Student: An arginine on a helix near the chain's end marks this site on CysO, a sulfur carrier protein from Thermaceae.

The target sequence is: MPKVNLYATFRDLTGASQVEVRGRTVGEALKDLVARYPALGAELFEGEELLERVSVFLEGRDVRYLEGLATPLEEGATLDLFPPVAGGGSLGGEFGALPPWLFEAYLRSWGGEKEAEGVFRLPGARVRFAEAPPLEVGSLRIPRLRVEVEGEEAEAWWGRIALAASRGGG

The starting minibinder is: MKRRNREELERLIKALEALIKNFYEYDNDDIVDDMRYVIVRLLDESEEEIERLINYLRQFGKDQLLVVIRLLLKHVKKKLQ

The predicted pose of the binder on its target:
Amino acid sequence: MPKVNLYATFRDLTGASQVEVRGRTVGEALKDLVARYPALGAELFEGEELLERVSVFLEGRDVRYLEGLATPLEEGATLDLFPPVAGGGSLGGEFGALPPWLFEAYLRSWGGEKEAEGVFRLPGARVRFAEAPPLEVGSLRIPRLRVEVEGEEAEAWWGRIALAASRGGG
Amino acid sequence: MKRRNREELERLIKALEALIKNFYEYDNDDIVDDMRYVIVRLLDESEEEIERLINYLRQFGKDQLLVVIRLLLKHVKKKLQ
């Protein structure tokens, strides 16, 4: 059965950190989760659509870059659900030639601690990242990374990330 | 450089390896100019598309440029198979 890891306020609303669910797609799995924990319904969906600021990762990959709620789930797949971080707002963007291993090295050097695949905790912020569609020029495929920073210190950390991933930081 | 032979590909490899060897001693614009030499000869794209790529690379820091250089090196070596 697929498993859903719940973080932050989702954990508080359910009293659980991980829930086994049924479903052959992300959408079916989330609906099964909401059937068991109705309080999550308004926190995950508006109508039939996933709320934009809710983050759903399948095996460390942001489902927005897959098939969204229609994304297929294999037996034993793991989903990570993150609510929006309260306060301070949210900043995000994409960086070229920034593979996850390089970005994780930056985050660790700044005192970051891994919470899950593609999710790190920094002082006063949470950083989420996932591979985005690469830039393709002929046969060359330059990887891209979608990065989002939330929390009270998000603006400061965004500046540090942008500097590290730019000619000014090199 | 739509038709490449082994000798040309070997020269591109040597150029990329020379960049890597002394990478942090070079100015970023010089690095990108040397990458342009390889890109023009490796990719079968219009001058306009190549120039867009070069301008994109000029925004990168050193670590990002090295990632692209290693990608280019991998692609040239794969063509030698």
């Amino acid at each position: 059965m697929p498993k859903v890891n719940l973080y932050a306020t989702f954990r508080d609303l359910t009293g659980a950190s991980q829930v086994e669910v049924r479903g052959r797609t992300v959408g079916e799995a989330l609906k099964d989760l909401v059937a068991r924990y109705p309080a999550l319904g308004a926190e995950l969906f508006e109508g039939e659509e996933l709320l934009e600021r809710v983050s759903v990762f399948l095996e460390g990959r942001d489902v927005r870059y897959l098939e969204g709620l229609a994304t297929p789930l294999e037996e034993g797949a793991t989903l990570d659900l993150f609510p929006p971080v309260a306060g301070g707002g949210s900043l995000g963007g994409e960086f070229g030639a920034l593979p996850p291993w390089l970005f994780e090295a930056y985050l660790r050097s700044w005192g970051g601690e891994k919470e899950a695949e593609g999710v790190f905790r920094l002082p006063g912020a949470r950083v989420r990242f996932a591979e985005a569609p690469p830039l393709e020029v002929g046969s060359l495929r330059i990887p891209r990374l979608r990065v989002e920073v939330e929390g009270e210190e998000a603006e400061a950390w965004w500046g540090r990330i942008a500097l590290a991933a730019s000619r000014g930081g090199g | 450089m739509k038709r490449r032979n082994r000798e040309e590909l070997e020269r591109l490899i040597k150029a990329l390896e020379a960049l890597i060897k002394n990478f942090y001693e070079y100015d970023n614009d010089d690095i990108v100019d040397d990458m342009r030499y390889v890109i023009v000869r490796l990719l079968d794209e219009s001058e306009e598309e190549i120039e867009r790529l070069i301008n994109y690379l000029r925004q990168f820091g050193k670590d990002q440029l090295l990632v692209v250089i290693r990608l280019l090196l991998k692609h040239v070596k794969k063509k030698l198979q």

Tutor: Structures and binding effects here are computed, with no experiment behind them. Mutations are always in the binder, and the residues they touch are the target's.

Student: Asp29 in helix 2 forms a salt bridge with Arg167, and loop residue Glu45 contacts Val137 and Gly138. In helix 4, Asp63 meets Leu102 and Tyr106, and Leu71 meets Pro143. Would Asp29→Ser, Glu45→Gly, Asp63→Ser and Leu71→Ile outcompete the starting baseline?

Tutor: No, the mutant is predicted to lose badly. Ile71 adds Leu140, but the salt bridge and the hydrogen bonds to Gly138 and Tyr106 vanish. Shortening the acidic side chains probably costs too much.

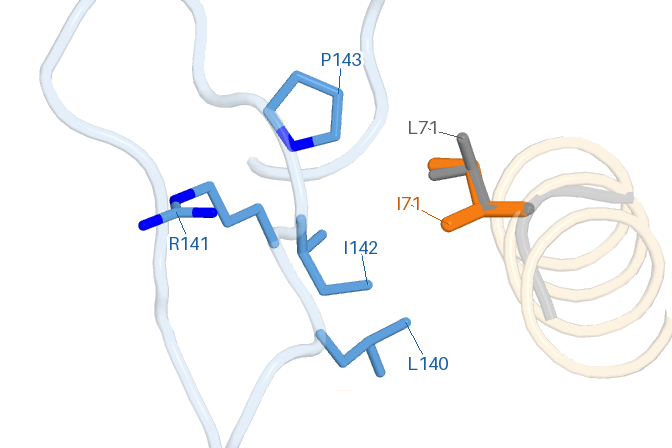
Leu71→Ile near Leu140 and Pro143, with the old side chain gray, the new one orange and target residues blue. In every panel, a dashed line is a polar contact in that particular model; the description keeps to bonds found in a majority of the models.

Student: Tyr56 in helix 3 rests against Leu135, while Asp34 and Lys78 have no lasting contacts. Do Asp34→Gly, Tyr56→Phe and Lys78→Arg bind more tightly or loosely?

Tutor: Much more loosely, by prediction. Phe56 still meets Leu135, so the contacts don't explain it. Glycine might destabilize helix 2.

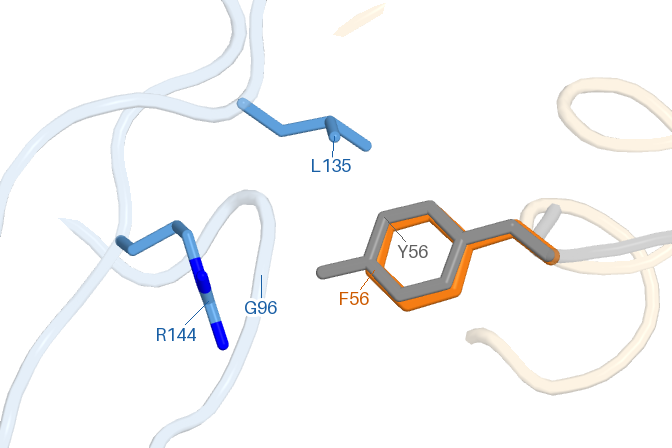
Tyr56→Phe beside Gly96 and Leu135.

Student: Asn28 in helix 2 grazes Arg167, loop residue Gly61 grazes Ser166 and Arg167, and Glu8 has no partner. Glu8→Gln, Asn28→Tyr and Gly61→Asn: good idea or bad?

Tutor: Good idea; predicted affinity rises, making this the baseline. Tyr28 lies against Arg167, and Asn61 hydrogen-bonds to Tyr106 and the Ala164 backbone. Aromatic rings suit arginine, and amides both donate and accept hydrogen bonds, so either could help.

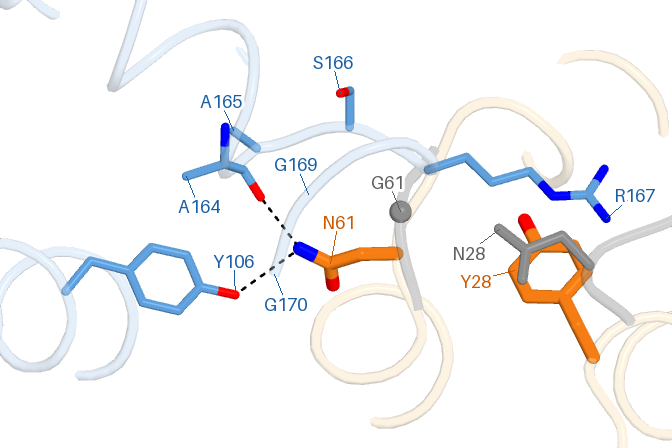
Gly61→Asn and Asn28→Tyr near Tyr106, Ala164 and Arg167.

Student: Tyr28 covers Arg167. In the loops, Leu43 touches Leu140, and Phe60 touches Gly96 and Ala97. Gln64 in helix 4 bonds to the Gly96 and Ala165 backbones. Is binding gained or reduced with Tyr28→Ser, Leu43→Glu, Phe60→Met and Gln64→Tyr?

Tutor: Sharply reduced in the model, with no reliable placement of the binder. Losing rings and an amide while putting charge beside a leucine may be too much together.

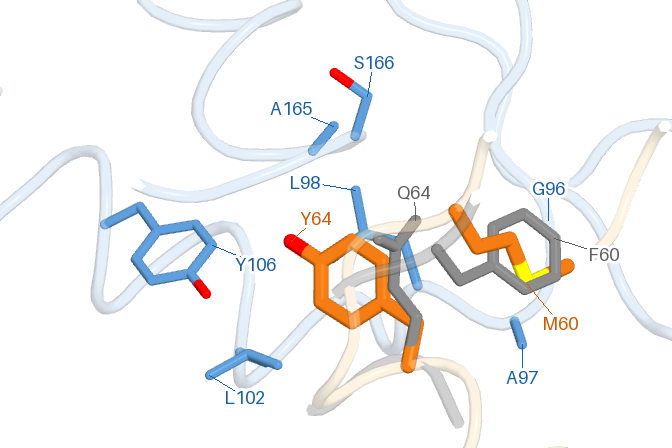
Gln64→Tyr and Phe60→Met around Gly96, Ala97 and Ala165.

Student: In helix 3, Leu53 touches Val137 and Gln59 pairs backbones with Arg167. Phe60 and Asn61 sit as before. Leu53→Asn, Gln59→Tyr, Phe60→Thr and Asn61→Gln: keep, cut or indifferent?

Tutor: Cut; predicted binding worsens greatly, and the pose is uncertain. Small polar groups at 53 and 60 probably cover nonpolar surface poorly.

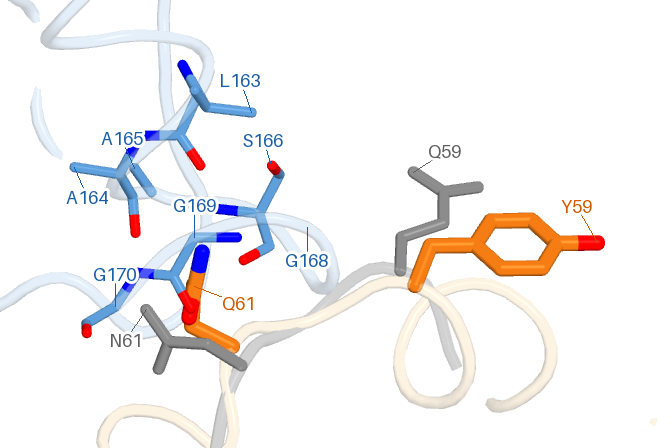
Asn61→Gln and Gln59→Tyr overlaid on the baseline pose near Ala164 and Ser166.

Student: In helix 4, Val67 touches Pro99 and Trp101, Val68 brushes Ala97 and Ile142, and His75 bonds to Ser139. Would Asn61→Val, Val67→Leu, Val68→Glu and His75→Asn outcompete the baseline?

Tutor: No, it is expected to fall far behind, without a trustworthy pose. Valine cannot make Asn61's side-chain hydrogen bonds, and Glu68 may bring charge to an oily surface.

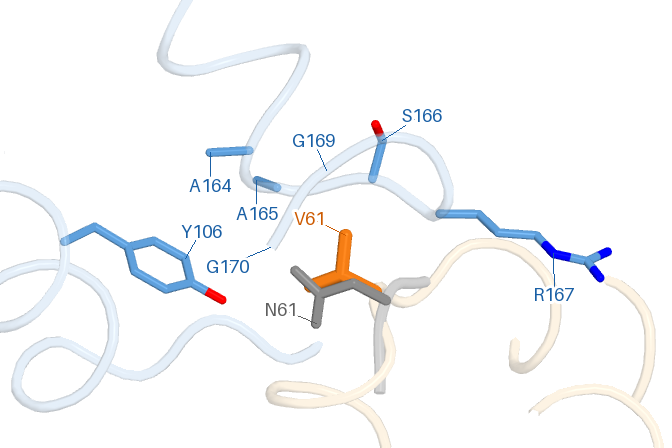
Asn61→Val overlaid on the baseline pose near Tyr106 and Ala164.

Student: Leu53 meets Val137, Leu57 in the same helix skims Ile142, and Phe60 covers Gly96 and Ala97. Tighter or looser with Leu53→Ile, Leu57→Ile and Phe60→Leu?

Tutor: Looser, the model suggests. Ile53 keeps Val137, but Ile57 makes no lasting contact, Leu60 reaches only Ala97, and the binder's His75 leaves Ser139. Shape may matter even among oily side chains.

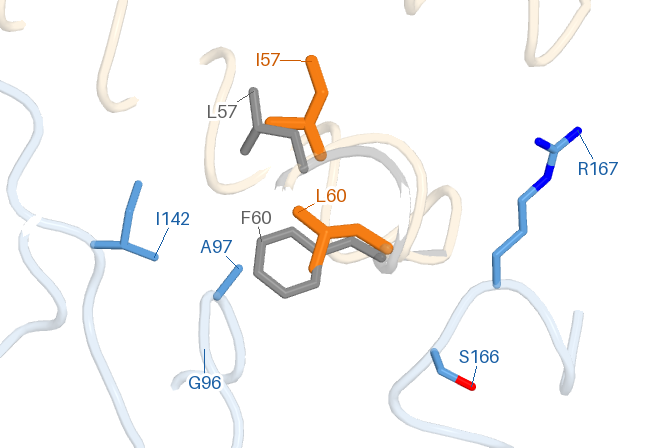
Phe60→Leu and Leu57→Ile near Gly96, Ala97 and Ile142.

Student: From those same baseline contacts, are Leu53→Ala, Gln59→Ile, Phe60→Leu and His75→Asn a good idea?

Tutor: A bad one; computed binding drops. Val137, Arg167 and Ser139 all keep partners, while Leu60 again misses Gly96. Thinner packing overall is a possible cause.

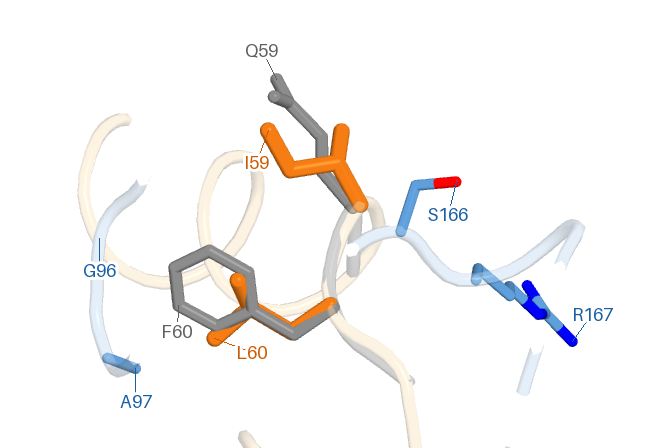
Phe60→Leu and Gln59→Ile near Ala97 and Arg167.

Student: Tyr28 meets Arg167, Leu43 meets Leu140, and Glu45 bonds to the Gly138 backbone. Is binding gained or reduced with Tyr28→Phe, Leu43→Phe and Glu45→Tyr?

Tutor: Reduced, in the prediction. Both phenylalanines keep their partners, and Tyr45 bonds to the Val137 backbone instead. The contacts offer no clear explanation.

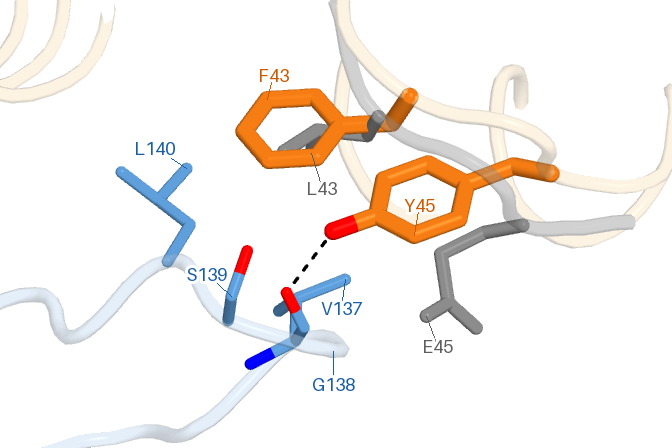
Glu45→Tyr and Leu43→Phe along Val137 to Leu140.

Student: Ala15 and Glu48 lie outside the interface, Gln59 pairs with Arg167, and His75 bonds to Ser139. What's your call on Ala15→Asn, Glu48→Ser, Gln59→Gly and His75→Glu?

Tutor: Keep; predicted binding improves, and this becomes the baseline. Gly59 retains the backbone pairing, which needs no side chain, and Glu75's carboxylate suits the Ser139 hydroxyl. The binder's Leu71 slips off Pro143, so the contacts leave the gain unexplained.

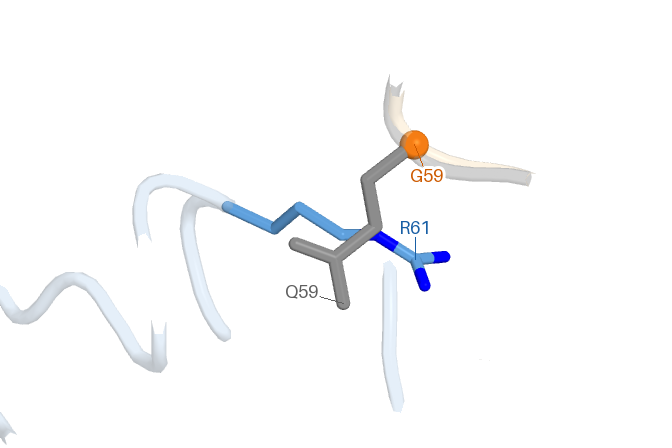
Gln59→Gly shown with the target's Arg61.

Student: Arg3 has no partner, Glu45 rests on Gly138, and Tyr56 now touches Leu135 and Ile142. Would Arg3→Asn, Glu45→Ile and Tyr56→Phe outcompete the baseline?

Tutor: No, it would plausibly lose in the model. Ile45 only skims Val137 and Gly138, and Phe56 loses Ile142. A looser fit along that stretch may be responsible.

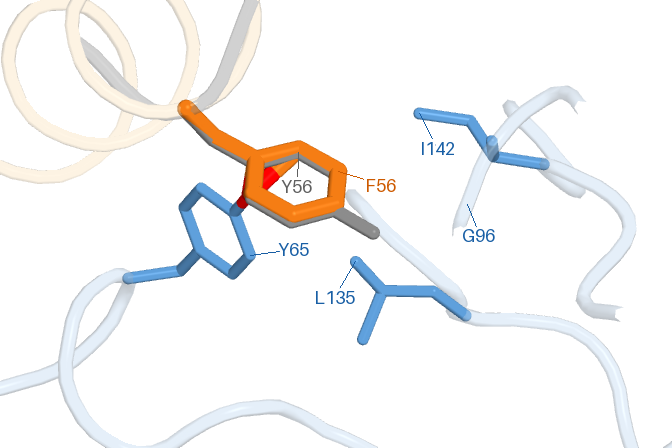
Tyr56→Phe near Leu135 and Ile142.

Student: Asn55 in helix 3 is free, Phe60 covers Gly96 and Ala97, and Asn61 links Tyr106 and Ala164. Tighter or looser with Asn55→Asp, Phe60→Met and Asn61→Leu?

Tutor: Predicted to be far looser. Met60 keeps both partners, but Leu61 lies against Ala165 through Arg167 without hydrogen bonds. The binder's Asp29 and Asp63 also lose their partners, suggesting a disrupted polar network.

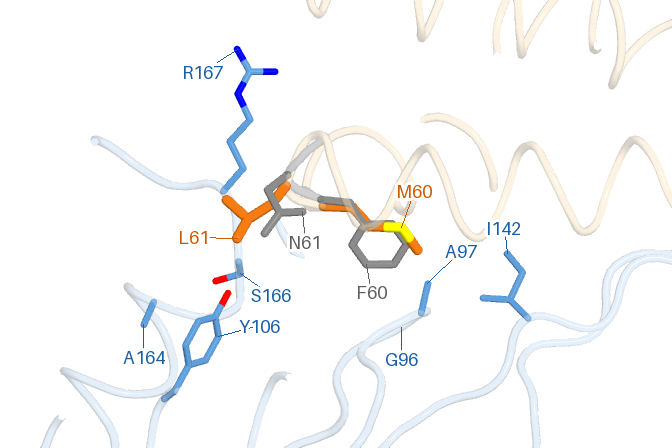
Asn61→Leu and Phe60→Met near Ala97, Tyr106 and Arg167.

Student: Gln64 bonds to Gly96 and touches Ala97 and Ala165, with positions 45, 60 and 61 as before. Glu45→Thr, Phe60→Glu, Asn61→Met and Gln64→Phe: good or bad?

Tutor: Bad; expected binding plunges. Glu60 bonds to the Gly96 backbone, but Met61 and Phe64 offer only packing, and Thr45 hardly reaches the target. The polar and nonpolar groups seem misplaced.

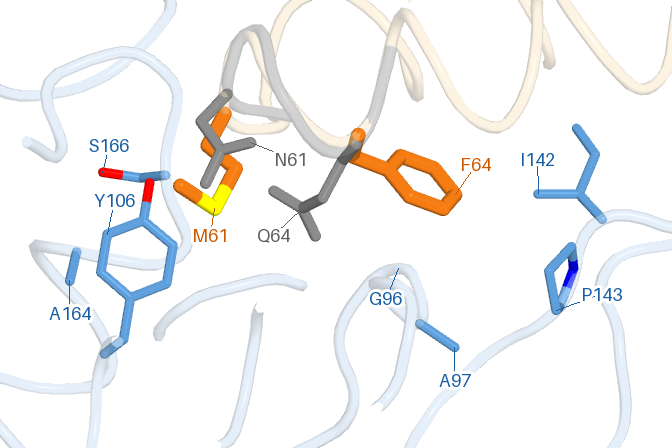
Asn61→Met and Gln64→Phe near Gly96, Tyr106 and Ile142.

Student: Tyr56 touches Leu135 and Ile142, Asn61 holds Tyr106 and Ala164, and Glu75 holds Ser139. Is binding gained or reduced with Tyr56→Phe, Asn61→Met and Glu75→Asp?

Tutor: Greatly reduced, as modelled. Phe56 adds Gly168 and Gly169, and Asp75 still bonds to Ser139. But Met61 only touches Ser166, and Arg167 parts from binder positions 28, 29 and 59, which probably outweighs the additions.

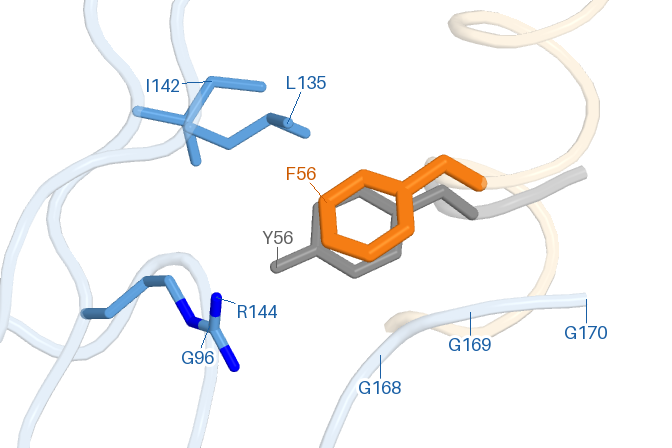
Tyr56→Phe among Leu135, Ile142 and Gly169.

Student: Tyr56 and Phe60 have their baseline contacts, and Leu71 only brushes Leu140 through Pro143. Keep or cut Tyr56→Phe, Phe60→Leu and Leu71→Gln?

Tutor: Indifferent; predicted binding is flat, so the baseline stays. Phe56 picks up Gly96 as Leu60 releases it, perhaps compensating, and Gln71 remains marginal. Neither the hydroxyl at 56 nor the ring at 60 looks indispensable, so they cannot simply be blamed for earlier losses.

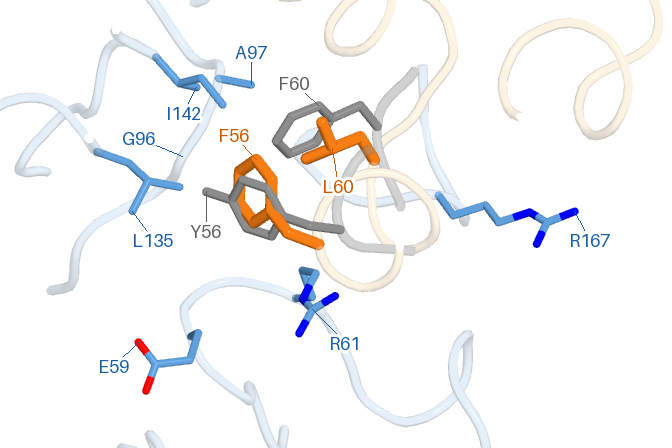
Tyr56→Phe and Phe60→Leu near Gly96, Ala97 and Leu135.

Student: Which design is best overall?

Tutor: The one carrying Glu8→Gln, Ala15→Asn, Asn28→Tyr, Glu48→Ser, Gln59→Gly, Gly61→Asn and His75→Glu. It is predicted to bind better than the start, with a confidently modelled interface.

Its sequence is: MKRRNREQLERLIKNLEALIKNFYEYDYDDIVDDMRYVIVRLLDESESEIERLINYLRGFNKDQLLVVIRLLLKEVKKKLQ

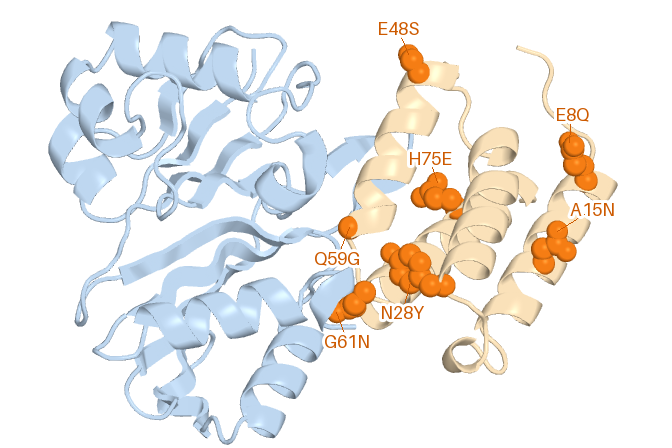
The final complex, with the target pale blue, the binder pale orange and changed side chains as orange spheres.

Student: What does this target want from a binder?

Tutor: The predictions favor surrounding Arg167 with a ring at 28, an acid at 29 and a backbone hydrogen bond from 59. They favor polar side chains nearby: Asn61 for Tyr106 and Ala164, Asp63 for Tyr106, and Gln64 for the Gly96 backbone. Nonpolar packing comes from Leu43 and Leu72 on Leu140, Leu53 on Val137, a ring at 56 on Leu135 and Ile142, and Phe60 and Val67 around Ala97. At the edge, Glu45 meets Gly138 and Glu75 bonds to Ser139.

Since mutations always come in groups, individual roles remain inferences. Still, the predictions argue against trimming the interface acids, putting polar groups at 43, 53 or 60, or placing bulky rings at 64. Above all, they discourage replacing Asn61, since every mutant that does so fares much worse.